# Side-chain preferences of a minibinder against a Nocardia DUF98 protein

The target is a DUF98 domain-containing protein from Nocardia, or possibly a single domain of it. The site considered here combines its N-terminal helix with neighbouring strands and loops, and presents both hydrophobic and basic side chains.

Target sequence: MTRLLEALVGRPLALDLTDQHIALGRDLDPTVRAALGCADADPVVVRRSTLITSDGAAVSWNCVAVVATDDELTALLTDEQLPIGHSLAAARRYLARTVLGAGVTRWPVSGDQEDLPCAYKESVLCDHRSTVVAHLHERFNPAYVPLDVAR

The starting binder is a helical miniprotein of 67 residues: MEEKFDVEKLREELRKAIKEGAKALQKLSAALILIFGDELADGDEEIMEMLEEALREIRKRLEEAKQ

Predicted structure:
């Protein structure tokens, strides 16, 4: 997704990582836990970020939950400096993306678009064995990805 | 023979057409992000590059419409 968002805005995007910590499966939202298929006591890295332009404009707001897998893949998905899309591309790794749903929610980032309706997409990332390794909840700034509210 | 156009009305109609075209391009960009996304490419770098180029082209045309 990062590459498509960069193409959309015509500028590079950087990661603004707001929070990253280890939680347990029982602490996750039930829908996220079900999508990951993790047990109550399984460690899960929870990550919250925005993708920002050099001017600091937020293009997407992201919540990611990562289930521990091999060390290399876990490091790529939890990199504190690079967006996940950039980390995977640099390592020449591919994870299959399965969309769970899409719709409308509220833009949570402070600023001119705060609390305006925005598009969202929920997905899981799977490895080559079809094992779910991450859940993504992505919200898109309506200034860049507008909603069609008229039909 | 000459036909006279109402230049003010024609300018207004052109502005409306440009705005509707810009709305359609924005909807296409949203569709490329939301519906087609990188999951459509399914690891095919060539398709991914095509999606990126489509988005870049749409952005350029939207910027030209604002001038």
């Amino acid at each position: 997704m990062t590459r498509l968002l960069e193409a959309l805005v015509g500028r590079p995007l950087a990661l603004d990582l707001t929070d990253q910590h280890i939680a347990l499966g029982r602490d996750l939202d039930p829908t996220v836990r079900a999508a990951l298929g993790c047990a109550d006591a399984d460690p899960v890295v929870v990550r919250r970020s925005t993708l920002i332009t050099s001017d600091g404009a937020a293009v997407s707001w992201n919540c990611v939950a990562v289930v521990a897998t091999d060390d290399e893949l876990t490091a790529l998905l939890t990199d504190e400096q690079l967006p996940i899309g950039h980390s995977l591309a640099a390592a020449r790794r591919y994870l299959a993306r399965t969309v769970l749903g899409a719709g409308v929610t509220r833009w949570p980032v402070s600023g001119d678009q705060e609390d305006l309706p925005c598009a969202y997409k929920e997905s899981v990332l799977c490895d080559h064995r079809s094992t779910v390794v991450a859940h993504l909840h992505e919200r898109f700034n309506p200034a860049y990805v507008p909603l069609d509210v008229a039909r | 023979m000459e036909e006279k156009f109402d230049v003010e009305k024609l300018r207004e109609e052109l502005r409306k057409a440009i705005k509707e075209g810009a709305k359609a391009l924005q909807k296409l960009s949203a569709a490329l992000i939301l519906i087609f996304g990188d999951e459509l490419a399914d690891g095919d770098e060539e398709i991914m590059e095509m999606l990126e180029e489509a988005l870049r082209e749409i952005r350029k045309r939207l910027e030209e419409a604002k001038q």

None of these binders has been made or assayed, so all structures and outcomes are predictions. Each mutant is built on the best design so far and compared with it, and swaps always refer to binder residues.

## 1. I33K

I33, in the binder's third helix, rests against target M1, L4, L5 and F140, and its backbone hydrogen-bonds to target K121. I would call I33K a heavy loser in predicted binding. No reliable complex emerges, probably because lysine brings a charge into a hydrophobic patch where it cannot stay hydrated.

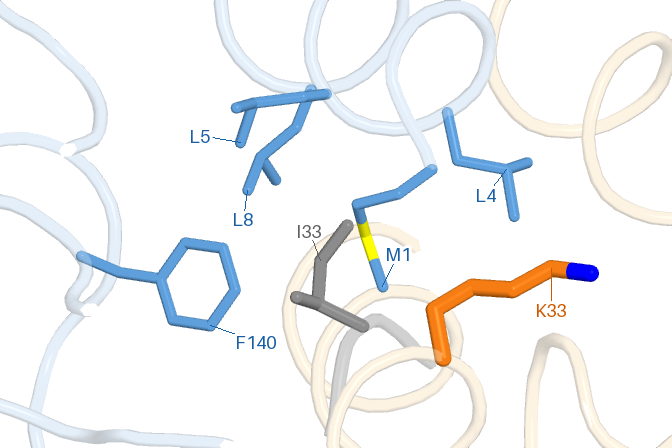
I33K beside target M1, L4, L5, L8 and F140, with the old side chain gray, the new one orange and target residues blue. In every panel, a dashed line is a polar contact in that particular model; the text follows the consensus of the predictions, so the two can differ.

## 2. G43I

G43 lies in the loop between the third and fourth helices, where its backbone hydrogen-bonds to target Y94. The computed affinity conferred by G43I trails that of the best design so far. The mutant cannot be placed with confidence. Glycine permits backbone angles that a branched residue resists, and this turn may need them.

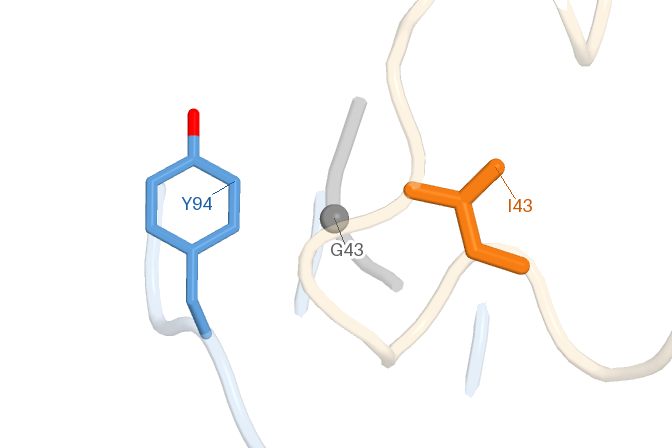
G43I next to target Y94.

## 3. E49N

E49, on the fourth helix, only grazes target R3. The E49N mutant is expected to bind on a par with the best design so far and is not kept. Asparagine forms a hydrogen bond to target R3, but that may merely compensate for the lost charge attraction.

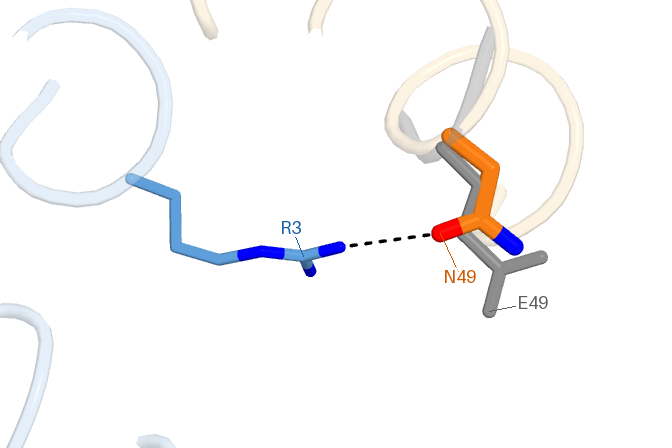
E49N next to target R3.

## 4. Q26L/I33R/L51M

Q26 in the second helix brushes target P146, L51 in the fourth brushes target L4, and I33 occupies the hydrophobic patch. According to the prediction, Q26L/I33R/L51M binds far worse than the best design so far, with no dependable arrangement on the target. The swaps are not separated, although the result for lysine makes a charge at position 33 the leading suspect.

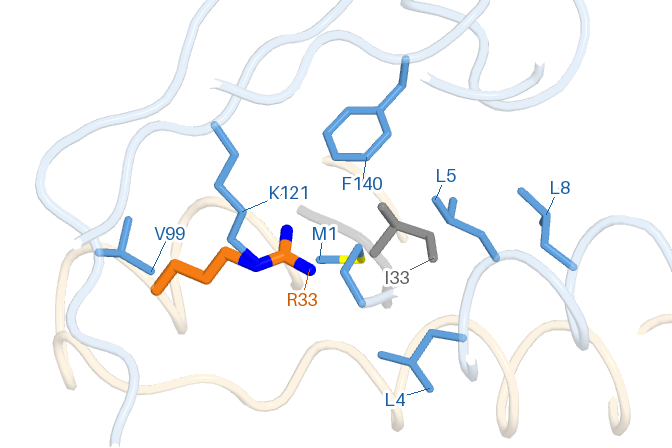
I33R overlaid on the earlier pose, among target M1, L4, L5, L8, V99, K121 and F140.

## 5. E45D/M48F/R56K

Along the fourth helix, E45 forms a salt bridge with target R3, M48 lies against target R3 and L4, and R56 meets target A7. In the modelled complex, E45D/M48F/R56K is a strongly affinity-reducing change. The binder's placement becomes uncertain. A shorter acid might fall short of the arginine, and a rigid ring might crowd the paired helices, but neither effect is isolated.

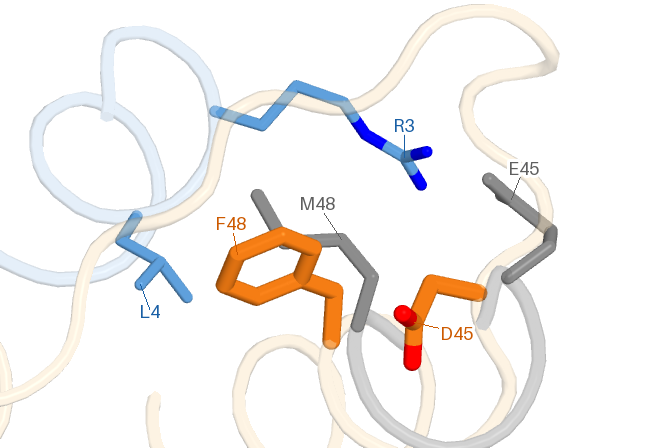
M48F and E45D with target R3 and L4.

## 6. E45L

Here E45, the salt-bridge partner of target R3, changes alone. Once E45L is introduced, the design is predicted to become a much weaker binder, and no trustworthy complex is found. Leucine cannot pair with arginine, which suggests that this charge pair helps to align the fourth helix.

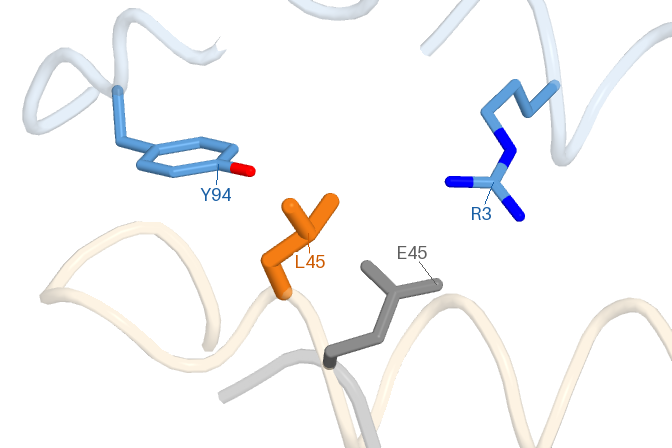
E45L with target R3 and Y94.

## 7. L55W

L55, further along the fourth helix, nestles against target L4, A7 and L8. On the prediction, I would call L55W a loser for binding the target. Its contacts cannot be assigned reliably. Tryptophan is still hydrophobic, so the likely difficulty is its bulk between closely fitted helices.

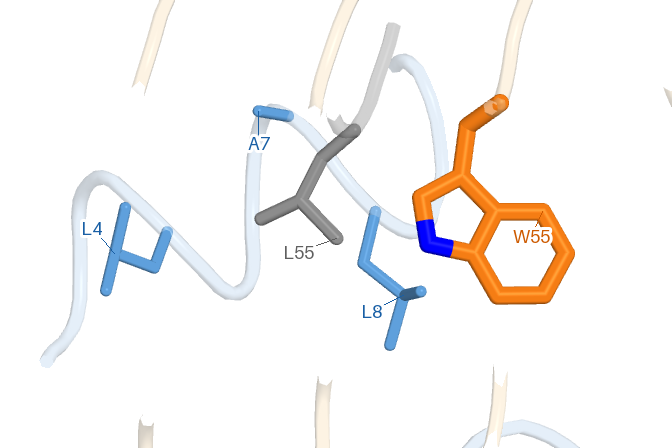
L55W overlaid on the earlier pose, with target L4, A7 and L8.

## 8. S29I

S29, in the loop before the third helix, makes only glancing contact with target L8. The modelled affinity conferred by S29I exceeds that of the starting binder, and the mutant becomes the best design so far.

The isoleucine itself has no persistent contact, but the binder shifts. I33 gives up target M1 and L5 and its backbone bond to target K121, while L34 moves onto target L4 and L5, and A31 reaches target L147. The benefit therefore seems indirect, with L34 taking over the hydrophobic patch.

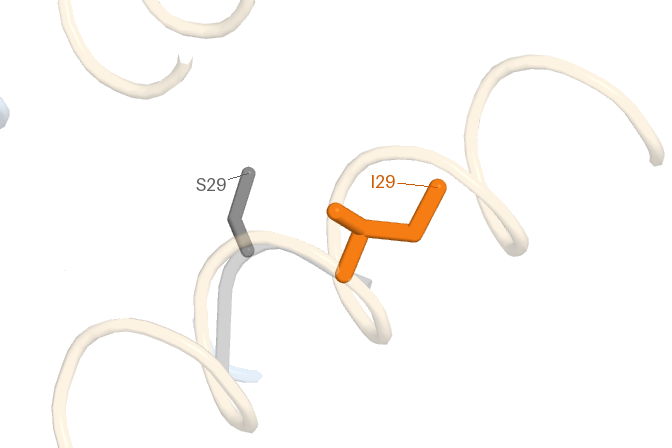
S29I with the old binder overlaid on the new pose and no target residue near enough to draw.

## 9. I35R

I35, in the third helix, sits against target V99, A102 and K121, and its backbone hydrogen-bonds to that lysine. The I35R mutant is expected to show much weaker binding than the best design so far. No convincing complex forms. Arginine probably suits neither the nonpolar surface nor the positive charge of target K121.

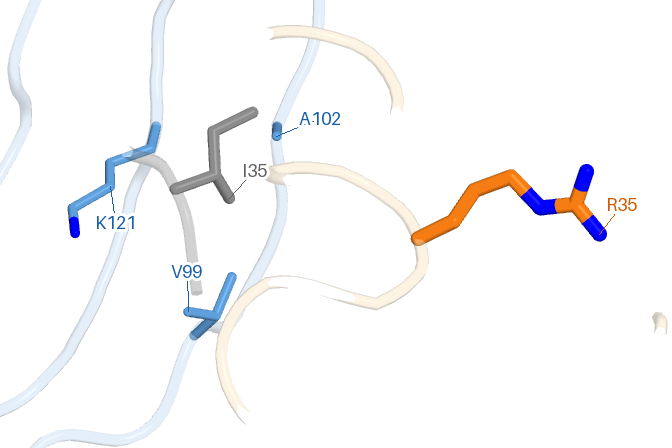
I35R overlaid on the earlier pose, with target V99, A102 and K121.

## 10. K4P

K4, in the binder's N-terminal loop, has no lasting contact with the target. According to the prediction, K4P binds about as well as the best design so far, and it is not carried forward. Proline likewise stays clear of the target, which presumably explains the tolerance.

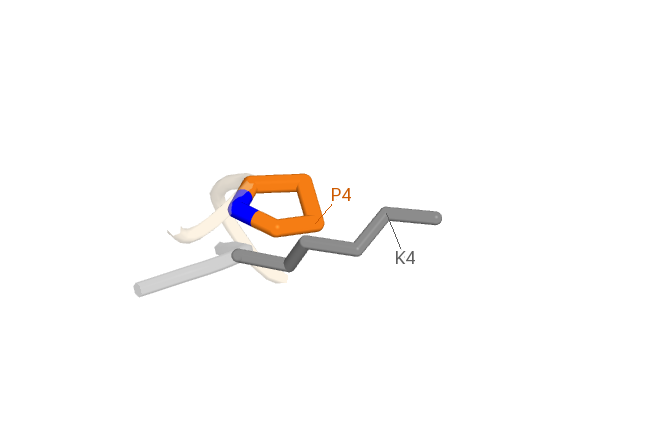
K4P with the old binder overlaid on the new pose and no target residue within drawing range.

## 11. K27R/I35L/F36I

K27 in the second helix touches target P146 and D148. In the third, I35 covers target V99, A102 and K121, and F36 also meets that valine. K27R/I35L/F36I is computed to be an affinity-reducing change.

R27 retains only target P146, L35 loses target V99, and I36 makes no stable contact. Binder A31 and E39 also stop packing against target L147 and R97, respectively. Uncovering the valine is a plausible cause, though no single swap can be blamed.

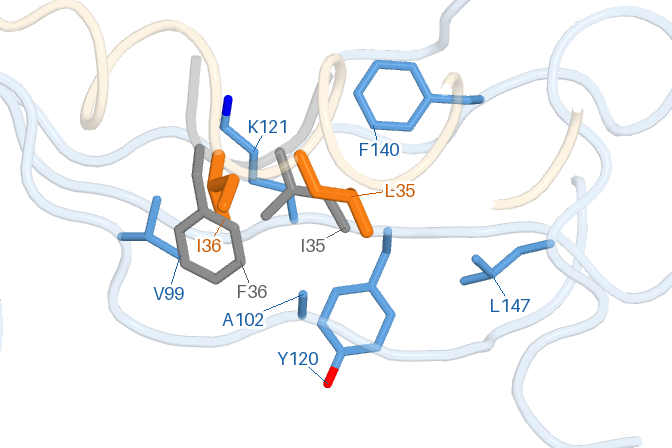
I35L and F36I with target V99, A102, Y120, K121, F140 and L147.

## 12. L55K

L55 still lies against target L4, A7 and L8. With L55K introduced, the design becomes a far weaker binder in the model and has no well-defined position on the target. Burying an ammonium group against these nonpolar residues is probably too costly.

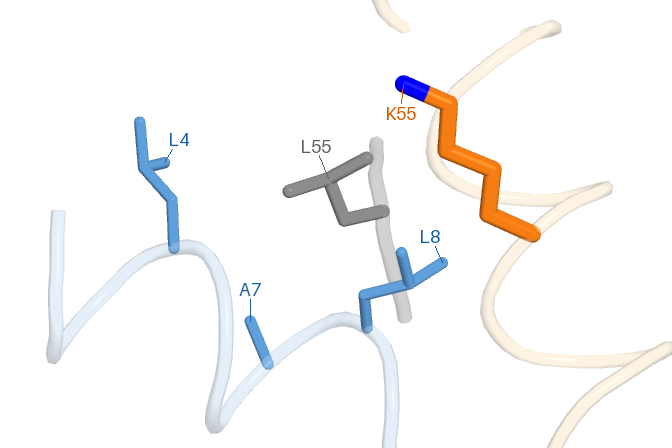
L55K overlaid on the earlier pose, with target L4, A7 and L8.

## 13. L34Y/L55N/R56Y

L34 now contacts target M1, L4, L5 and F140, with a backbone bond to target K121, while L55 and R56 lie along the target's N-terminal helix. I would call L34Y/L55N/R56Y a predicted loser by a wide margin. No credible complex is available to apportion the loss. Tyrosine may be too large for the patch, and asparagine too polar for position 55.

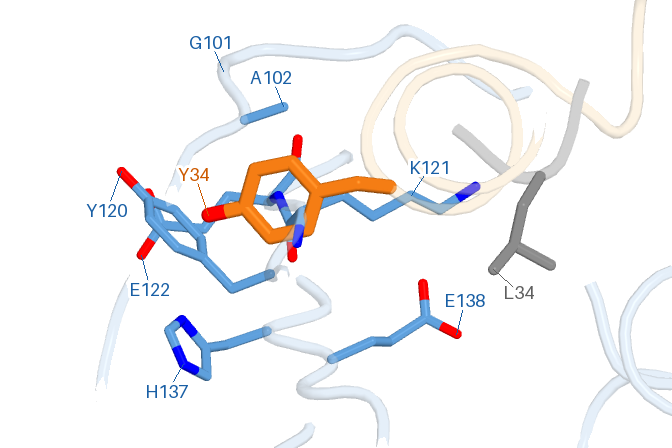
L34Y overlaid on the earlier pose, near target G101, A102, Y120, K121, E122, H137 and E138.

## 14. E39D

E39, in the third helix, leans on target R97 and hydrogen-bonds to the backbone of target V99. The predicted affinity conferred by E39D falls below that of the best design so far. Aspartate scarcely reaches the arginine and loses the hydrogen bond, and binder A31 leaves target L147. Since the charge is unchanged, side-chain length appears to matter.

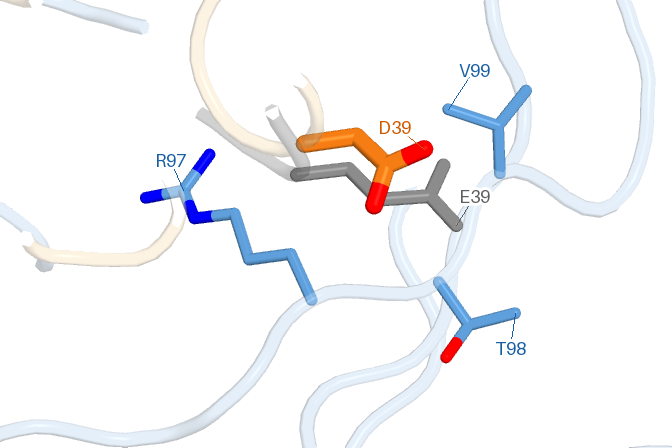
E39D with target R97, T98 and V99.

## 15. K27R/A30G/A31R

K27 contacts target P146 and D148. At the start of the third helix, A30 skims target L8 and L147, and A31 rests on the latter. K27R/A30G/A31R is expected to bind roughly as well as the best design so far and is set aside.

The binder shifts, with R27 on target D148, R31 on target V149, and G30 just brushing target V145 and V149. Q26 and I29 gain target P146, and I29 also gains target L8, but L34 loses target L4, L5 and its bond to K121. These gains and losses may cancel.

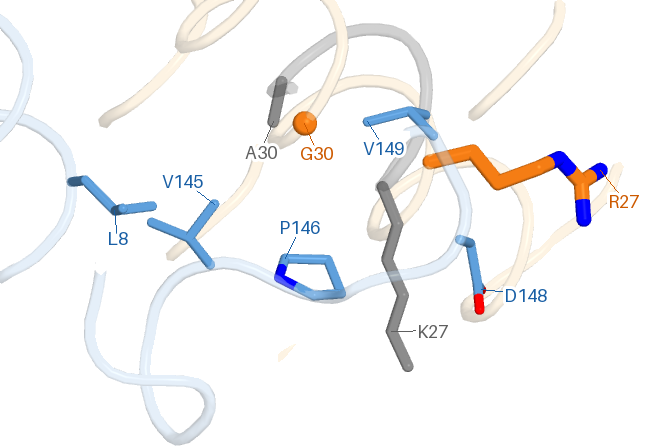
K27R and A30G with target L8, V145, P146, D148 and V149.

## 16. L55M

This swap again replaces the leucine facing target L4, A7 and L8. According to the prediction, L55M binds much like the best design so far, so leucine stays. Methionine keeps the same partners, although binder L34 loses target L4. Taken with tryptophan and lysine, this suggests that position 55 needs a nonpolar side chain of moderate size.

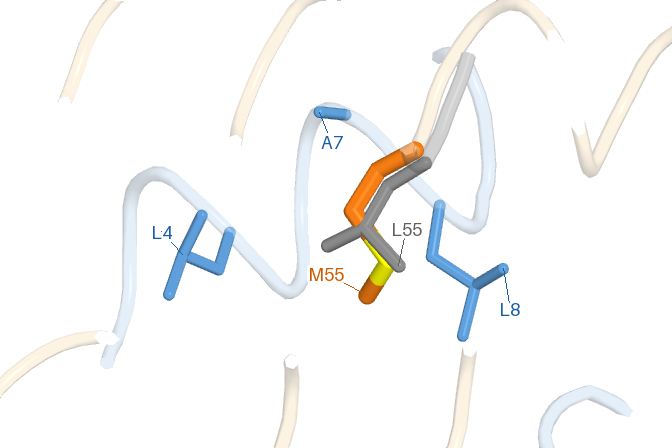
L55M with target L4, A7 and L8.

## 17. A31P

A31 sits in the first turn of the third helix, against target L147. In the modelled complex, A31P is a strongly affinity-enhancing change, giving a new best design so far.

Proline settles against target A119 and V145, and the binder shifts. L34 loses its backbone bond to target K121, but binder E3 and F5 form backbone-to-backbone hydrogen bonds with target V104 and A102, respectively, and F5 also packs against that alanine. Proline is well tolerated in a helix's first turn, and here it may favor an orientation that lets the binder's N-terminus pair with the target strand.

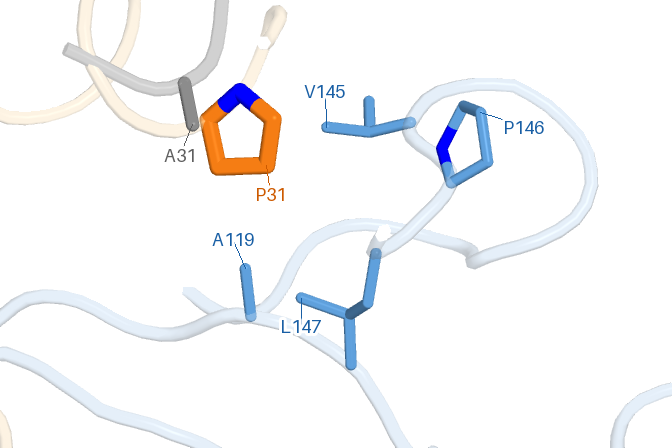
A31P with target A119, V145, P146 and L147.

## 18. I29S/L34I/D38E

Loop residue I29 lightly touches target D148 and V149, and L34 contacts target L4, L5, L8 and V145. D38, in the third helix, bonds to the backbone of target M1 and forms a salt bridge with target R97. Once I29S/L34I/D38E is introduced, the design is predicted to become a tighter binder, and all three swaps are kept.

The restored serine lies against target D148. I34 keeps the target leucines and exchanges target V145 for F140, while E38 preserves the aspartate's interactions and adds packing against target M1. A closer fit around the target helix may explain the gain, but the individual contributions are unresolved.

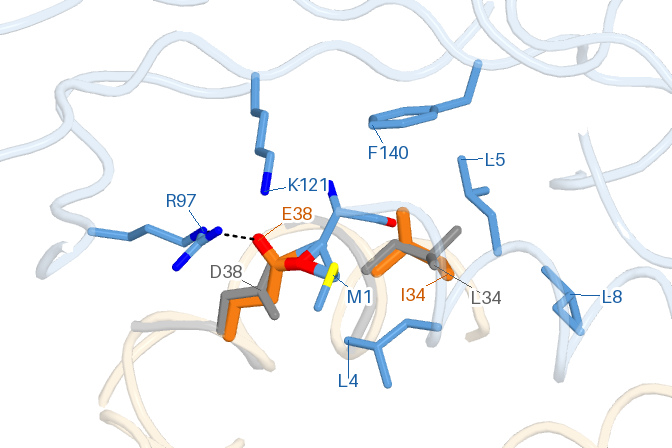
L34I and D38E with target M1, L4, L5, L8, R97, K121 and F140.

## The resulting design and what the target favors

The best design overall differs from the start by A31P/L34I/D38E, since S29I has been reversed. Its interface is modelled with confidence, and its predicted binding is far better than that of the starting binder.

Final sequence: MEEKFDVEKLREELRKAIKEGAKALQKLSAPLIIIFGEELADGDEEIMEMLEEALREIRKRLEEAKQ

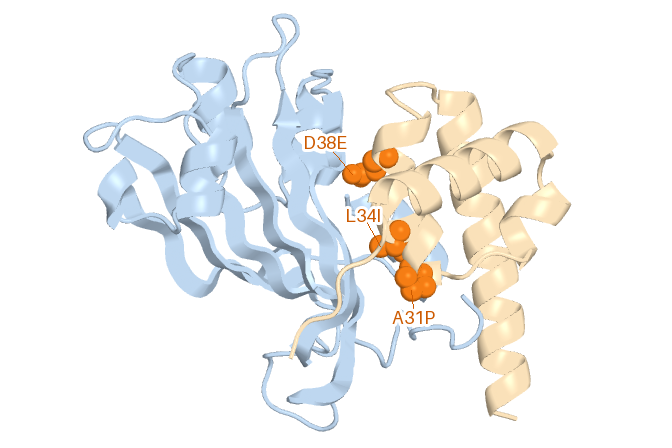
The whole final complex, with the target pale blue, the binder pale orange and side chains that differ from the start as orange spheres.

The predictions favor a hydrophobic centre on the binder's third helix: I34 against target L4, L5, L8 and F140, and I35 and F36 over target V99. They favor proline at position 31, against target A119 and V145, in a pose that pairs the backbone of binder E3 and F5 with the target strand. On the fourth helix, M48 and a leucine or methionine at position 55 cover the target's N-terminal helix.

Around this centre, the favored design has glutamates at positions 38 and 39 near target R97, glutamates at 45 and 52 paired with target R3, and glycine at 43 beside target Y94. Binder positions 4 and 49 tolerate the swaps tried. The predictions argue against positive charges facing the hydrophobic surfaces, a bulky ring at position 55, a branched residue at 43, shortening the acid at 39 and removing the acid at 45.